Minibinder design against a putative pterin-4-alpha-carbinolamine dehydratase

The target was a putative pterin-4-alpha-carbinolamine dehydratase: MSDTLSDEEIDRQLPDGWEQDGEEIVRTFEFDSYLPGVGFASGVAGLAEAAWHHPEITITWGEVEVRLTTHDAGGITEKDIDLAARCNEIYE

The starting binder was: GAEEAYELFYYFVEGQIQFYEEQGFEDEEVKEALEEFKEKAYARVERFKEELEEIEEEYEDEEEIDRRVAKALEEAILETLEDKRELKRVINQ

The predicted pose of the binder on its target:
């Protein structure tokens, strides 16, 4: 449904701390322990389910990496940008 | 389902609280704001549980229940983030 964003559009809209990695956007969130990372990931999962748009989430001790793309569109869409911004809100 | 949504929200709330508690704030105004945030967050956990029970009691269609549960979970998370803005304001002053 959503059109992919050009590299220029991504540069303008990408939230703080996120980087483009090919057809994905990614941010690694840092934590001082494990459970705050699990709590962060749980919030992201809740918002992702409501949006029916699911990121790749990797939880390790002290870090949570979130990767977003819109596979049906073959690239990065506004859905990815919107959820990335929500991740930032959950983190800080 | 409802049980899974409750667990997700509970872990989200616990993680948010632990994130700030681990920072070891000593300023009394910040400590008070954190306690207020915790009280609101736990109260929301209880209200969320009640809301989920009401959804399951009022509706029988699984797709309808799932939609309403997902929407309730989203709203609970976003309202918690709204409450967090006051805590962050106090931390940053």
């Amino acid at each position: 449904m959503s059109d992919t964003l050009s590299d220029e559009e991504i540069d303008r809209q990408l939230p703080d701390g996120w980087e483009q990695d090919g057809e994905e956007i990614v941010r690694t969130f840092e934590f001082d322990s494990y459970l705050p990372g699990v709590g962060f990931a749980s919030g992201v999962a809740g918002l992702a389910e409501a949006a029916w748009h699911h990121p790749e989430i990797t939880i390790t001790w002290g870090e949570v990496e979130v990767r977003l793309t819109t596979h049906d569109a073959g690239g990065i869409t506004e859905k990815d940008i919107d959820l990335a911004a929500r991740c930032n809100e959950i983190y800080e | 389902g409802a049980e899974e949504a409750y667990e997700l929200f509970y872990y989200f709330v616990e993680g948010q609280i632990q994130f700030y508690e681990e920072q070891g704030f000593e300023d009394e105004e910040v400590k008070e704001a954190l306690e207020e945030f915790k009280e609101k967050a736990y109260a929301r956990v209880e209200r969320f549980k009640e809301e989920l029970e009401e959804i399951e009691e009022e509706y029988e269609d699984e797709e309808e229940i799932d939609r309403r549960v997902a929407k309730a979970l989203e709203e609970a998370i976003l309202e918690t983030l709204e409450d967090k803005r006051e805590l962050k304001r106090v931390i940053n002053q």

All structures and binding outcomes here were computed predictions, and none was measured.

The first trial combined Phe12Leu, Ala70Ser and Glu74His. The binder's Phe12 lay against the target's Gly43 and Ile90, while Glu74 rested on the target's Ala50 and Ala70 grazed it. These edits were predicted to compromise binding severely, and the starting design remained the incumbent. No reliable pose emerged. Glycine leaves room on a helix surface that a large ring can fill, so leucine may have fitted less well, but the edits could not be separated.

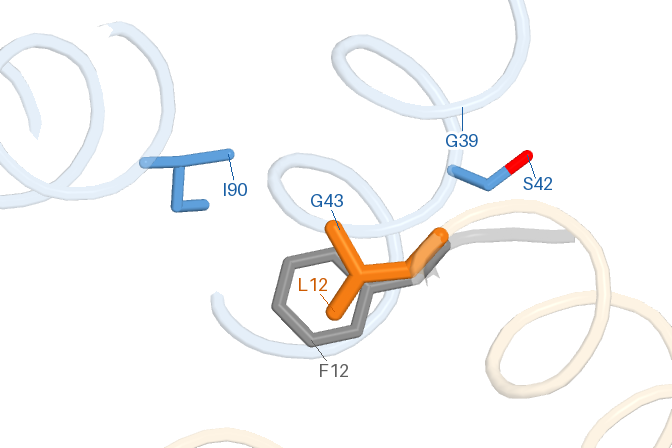
Phe12Leu beside the target's Gly43 and Ile90, with the old side chain gray, the new one orange and target residues blue. Here and below, any dashes link polar atoms that lie close in one sampled model; the discussion ignores those that don't recur across predictions.

The second trial made Gln18Val, Glu22Lys and Lys88Asn. Gln18 touched the target's Pro36, Glu22 hydrogen-bonded to its Ser33 near the like-charged Asp32, and Lys88 lay against its Glu92. Predicted affinity was lower than the incumbent's. Val18 still met Pro36 and Asn88 bonded to the Glu92 backbone, but Lys22 only rested on Ser33. Losing that hydrogen bond, and another from binder Gln16 to the target's Ile90 backbone, may have outweighed any relief of charge repulsion.

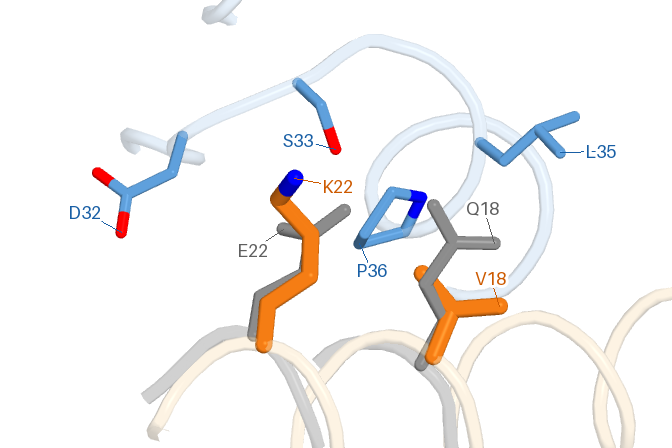
Glu22Lys and Gln18Val near the target's Asp32, Ser33, Leu35 and Pro36.

The third trial made Phe12Asp, Gln18Asn and Phe19Arg, replacing side chains that touched the target's Gly43 and Ile90, Pro36, and Phe31, respectively. There was reason to expect weaker binding. Arg19 bonded to the backbone of the target's Ile90 and Tyr91, but Asp12 kept only Gly43, Asn18 made no steady contact, and binder Gln16 and Glu22 lost their hydrogen bonds. A carboxylate on this nonpolar patch was one plausible cost.

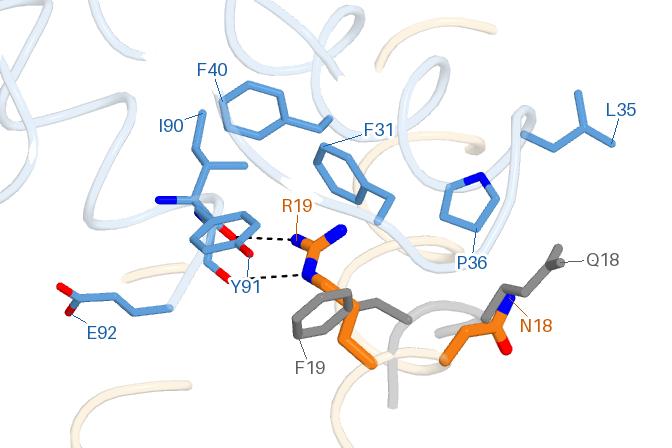
Phe19Arg and Gln18Asn near the target's Phe31, Pro36, Ile90 and Tyr91.

The fourth trial joined Glu22Met and Glu74Ser, at the contacts with the target's Ser33 and Ala50, to Ile77Arg. Ile77 sat on the target's Gly43, Gly46 and Leu47. The model showed a large loss in affinity and no dependable pose. Burying a long, charged arginine against that nonpolar surface was a likely difficulty, although the edit was not tested alone.

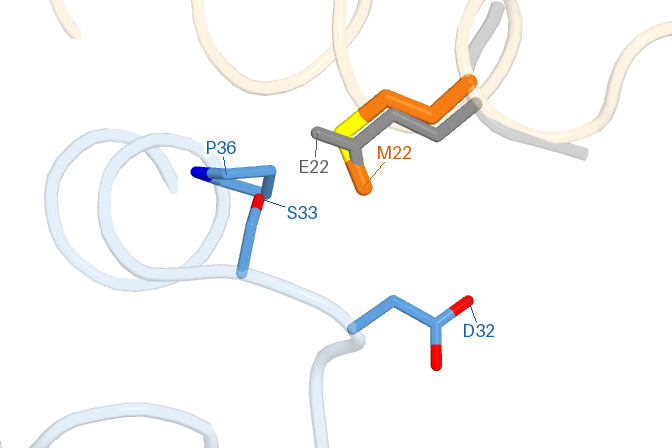
Glu22Met, overlaid on the incumbent's pose, near the target's Asp32, Ser33 and Pro36.

The fifth trial made Glu22Asp, Ile77Leu and Leu78Phe. Glu22 and Ile77 held the contacts just described, and Leu78 touched the target's Leu47 and Arg86. Predicted affinity decreased sharply, and the binder could not be placed with confidence. Each edit preserved charge or hydrophobicity, which suggested that length and shape also mattered at one or more of these sites.

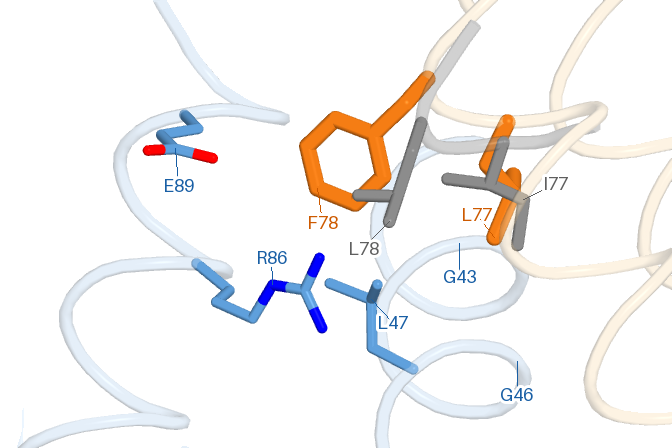
Ile77Leu and Leu78Phe near the target's Gly43, Gly46, Leu47 and Arg86.

The sixth trial made Glu22Met alone, replacing the acid that bonded to the target's Ser33 beside Asp32. Binding was predicted to suffer. Met22 touched Ser33 without a hydrogen bond, so that bond was probably worth more than the nearby like charge cost.

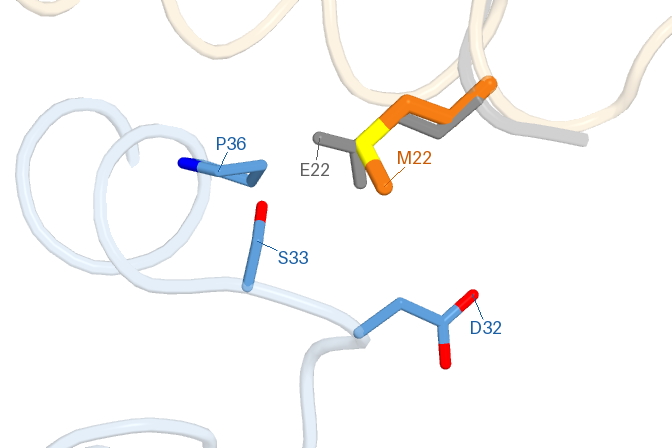
Glu22Met beside the target's Asp32, Ser33 and Pro36.

The seventh trial made Phe19Arg alone, where the ring had rested on the target's Phe31. Computed affinity was higher, and this variant became the incumbent. Arg19 kept Phe31, added the target's Pro36 and Tyr91, and hydrogen-bonded to the Tyr91 backbone. Arginine probably suited the site because its stem could lie along the rings while its tip reached a backbone carbonyl. The other edits in the third trial had apparently masked this benefit.

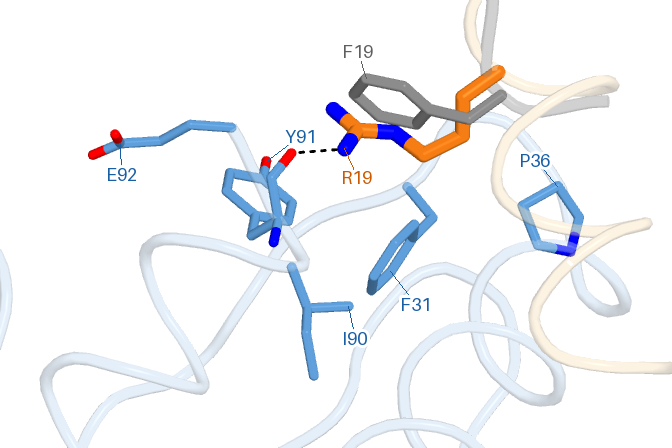
Phe19Arg among the target's Phe31, Pro36 and Tyr91.

The eighth trial made Tyr11Gln, Phe12Ile and Lys84Tyr. Tyr11 skimmed the target's Gly39 and Ser42, Phe12 covered its Gly43 and Ile90, and Lys84 bonded to the backbone of its Glu89 and Ile90. Much weaker binding was expected, and no reliable pose was found. Lysine's amino group suits exposed carbonyls at a helix end, and tyrosine may have replaced it poorly, though the other edits could also have been responsible.

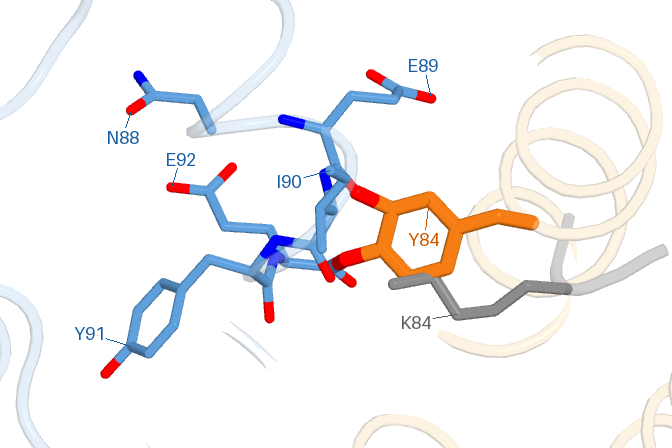
Lys84Tyr near the target's Glu89, Ile90 and Glu92.

The ninth trial made Ala5Phe, Tyr11Leu and Val30Ile. Of the old residues, only Tyr11 reached the target, brushing Gly39 and Ser42. The model showed a gain in affinity, and all three edits were carried forward. Phe5 now lay against the target's Glu49, Leu11 grazed its Val38, Gly39 and Ser42, and Ile30 made no steady contact. Binder Leu78 lost the target's Leu47, and binder Arg85 lost a salt bridge to its Glu89. The added surface under Phe5 offered a plausible but unisolated explanation.

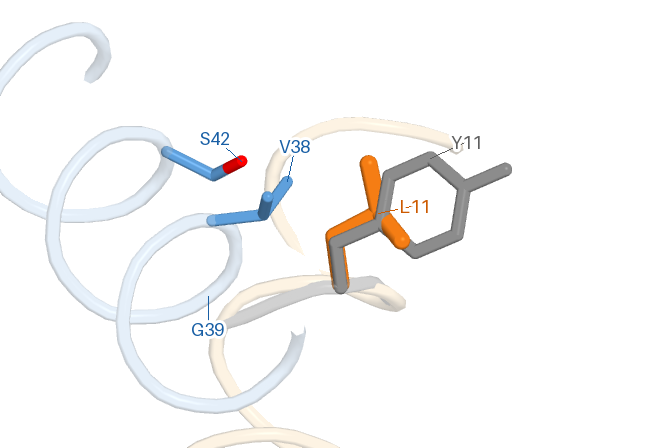
Tyr11Leu beside the target's Val38, Gly39 and Ser42.

The tenth trial made Leu81Phe, where leucine nestled against the target's Glu89 and Ile90. Predicted affinity decreased greatly. Phe81 kept only Glu89, binder Gln16 lost its bond to the target's Ile90, and Arg19 left the target's Phe31 and Pro36. The ring was probably too bulky and displaced neighboring contacts.

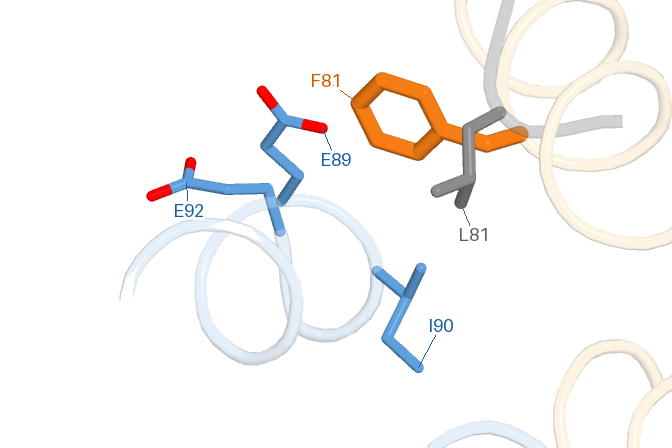
Leu81Phe beside the target's Glu89, Ile90 and Glu92.

The eleventh trial made Glu22Asn, Glu74Met and Leu81His. Glu22 bonded to the target's Ser33, Glu74 now touched its Leu47 and Ala50, and Leu81 met its Glu89 and Ile90. Binding was predicted to be badly compromised, with no trustworthy pose. A ring at position 81 may again have fitted poorly, although two other contacts had also been altered.

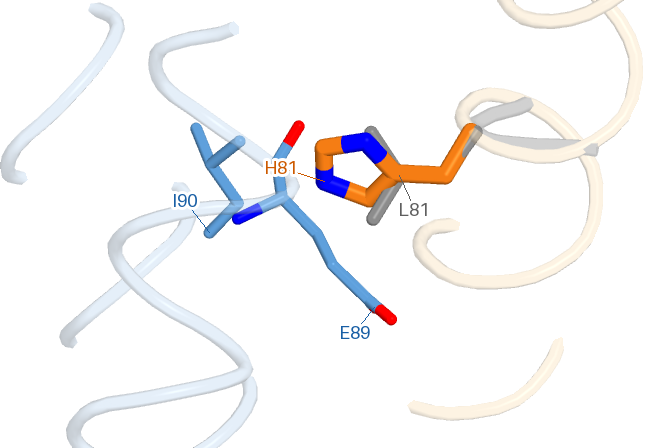
Leu81His, overlaid on the incumbent's pose, near the target's Glu89 and Ile90.

The twelfth trial made Leu78Glu, where leucine rested on the target's Arg86. Computed affinity was lower than the incumbent's. Both Glu78 and binder Glu74 formed salt bridges with Arg86, while Ile77 lost the target's Gly46. The contacts did not clearly explain the result, though exposed salt bridges often repay little of the cost of shedding water.

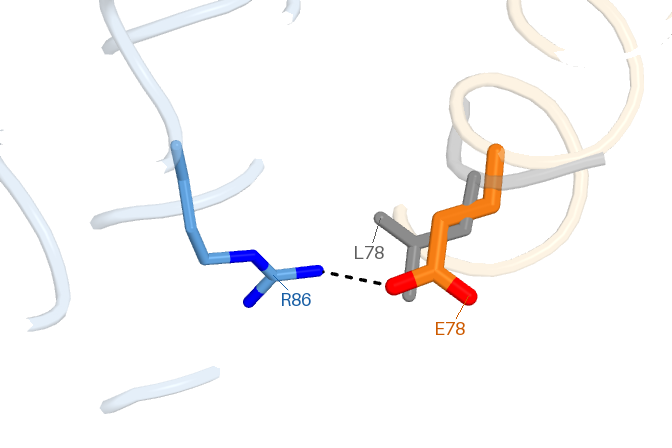
Leu78Glu facing the target's Arg86.

The thirteenth trial combined Gln16Glu, Leu73Met and Leu78Glu. Gln16 bonded to the target's Ile90 backbone, Leu73 covered its Gly46, and Leu78 touched its Arg86. There was reason to expect stronger binding, and this variant became the incumbent. Glu16 only grazed Ile90, Met73 stayed on Gly46, and Glu78 paired with Arg86 near the like-charged Glu89. Binder Leu8, Gln18 and Ala70 gained the target's Ala45, Leu35 and Ala50, respectively, while Phe12 lost Ile90, Arg19 lost Phe31 and Ile77 lost Gly46. Since Leu78Glu alone had been unfavorable, the gain presumably required one or both other edits, perhaps through a small reseating of the helices.

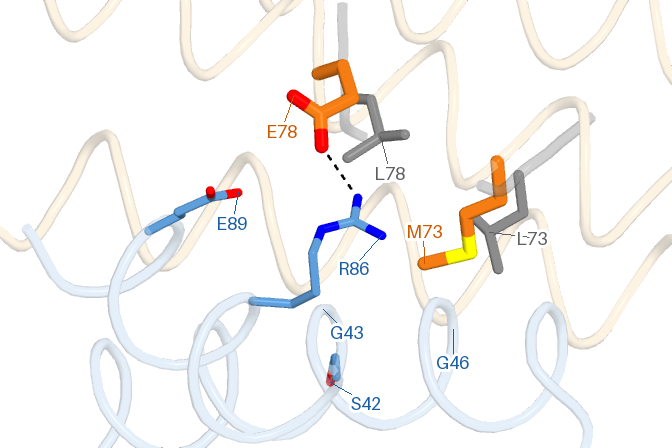
Leu73Met and Leu78Glu near the target's Gly46, Arg86 and Glu89.

The fourteenth trial made Lys31Gln, Glu36Arg and Glu62Pro, at binder positions without steady target contact. The model showed roughly equal affinity, and the incumbent stood. The new residues also stayed clear of the target, which probably explained the indifference.

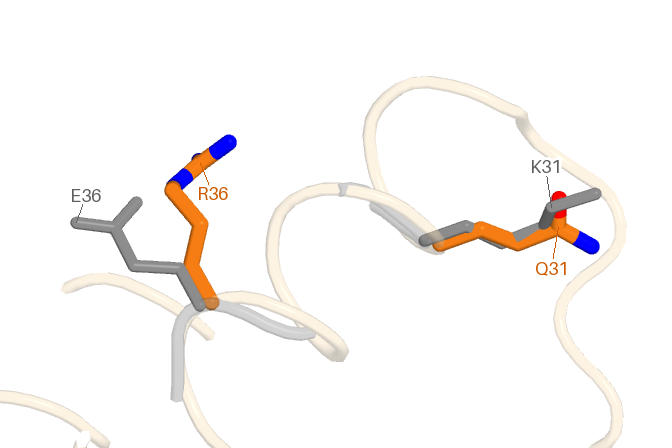
Lys31Gln and Glu36Arg, with no target residue near enough to draw.

The fifteenth trial made Phe12Asp, Gly15Leu and Glu78Lys. Phe12 covered the target's Gly43, Gly15 lightly touched its Leu35, Pro36 and Gly39, and Glu78 paired with its Arg86. Predicted affinity decreased steeply, and no credible pose remained. Phe12Asp had allowed a pose in the third trial, so crowding by Leu15 or repulsion between Lys78 and Arg86 may have contributed.

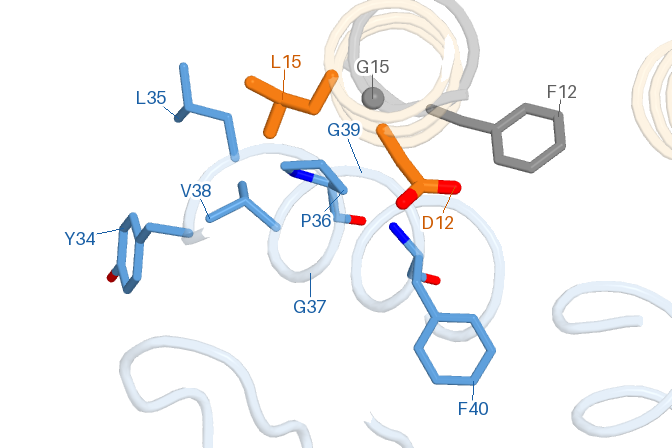
Phe12Asp and Gly15Leu, overlaid on the incumbent's pose, near the target's Leu35, Pro36 and Gly39.

The sixteenth trial made Leu8Gln, Phe12Trp and Glu74Gln. Leu8 lay on the target's Ser42 and Ala45, Phe12 on its Gly43, and Glu74 touched its Leu47 and paired with Arg86. Binding was predicted to be far poorer. Gln8 bonded to Ser42 but left Ala45, Trp12 reached the target's Ile90 as well as Gly43, and Gln74 merely brushed the target's Ala50. Binder Ile77 lost Gly43, perhaps crowded by tryptophan, and the lost salt bridge may have added to the cost.

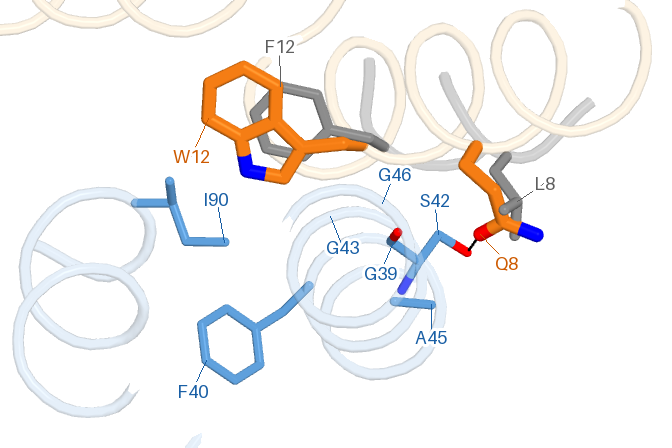
Phe12Trp and Leu8Gln along the target's Ser42, Gly43 and Ala45, near Ile90.

The best design came from the thirteenth trial and carried Ala5Phe, Tyr11Leu, Gln16Glu, Phe19Arg, Val30Ile, Leu73Met and Leu78Glu. It had a confidently modelled interface and was predicted to bind far better than the start: GAEEFYELFYLFVEGEIQRYEEQGFEDEEIKEALEEFKEKAYARVERFKEELEEIEEEYEDEEEIDRRVAKAMEEAIEETLEDKRELKRVINQ

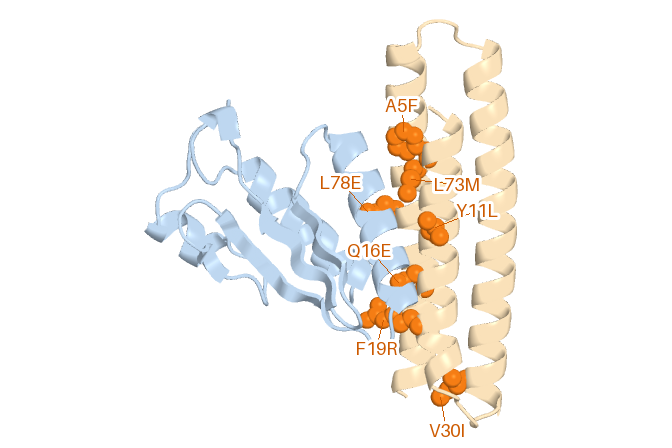
The final complex, with the target pale blue, the binder pale orange and side chains that differ from the start as orange spheres.

The predictions favored nonpolar cover for the target's glycine-rich helix from Ser42 to Ala50, supplied by Phe5, Leu8, Phe12, Ala70, Met73 and Ile77 on the binder's first and third helices. Single edits gave the firmest preferences: arginine at 19 to reach the target's Pro36 and Tyr91, glutamate at 22 to bond with its Ser33, and leucine rather than phenylalanine at 81 against its Glu89 and Ile90. Binder Lys84 and Lys88 bonded to the backbone of the target's Ile90 and Glu92. Glu74 and Glu78 paired with the target's Arg86, although Glu78 was favored only alongside other edits. On the weaker evidence of combined edits, the predictions argued against replacing Phe12 or Ile77, adding bulk at Gly15, or giving up the acid at 74.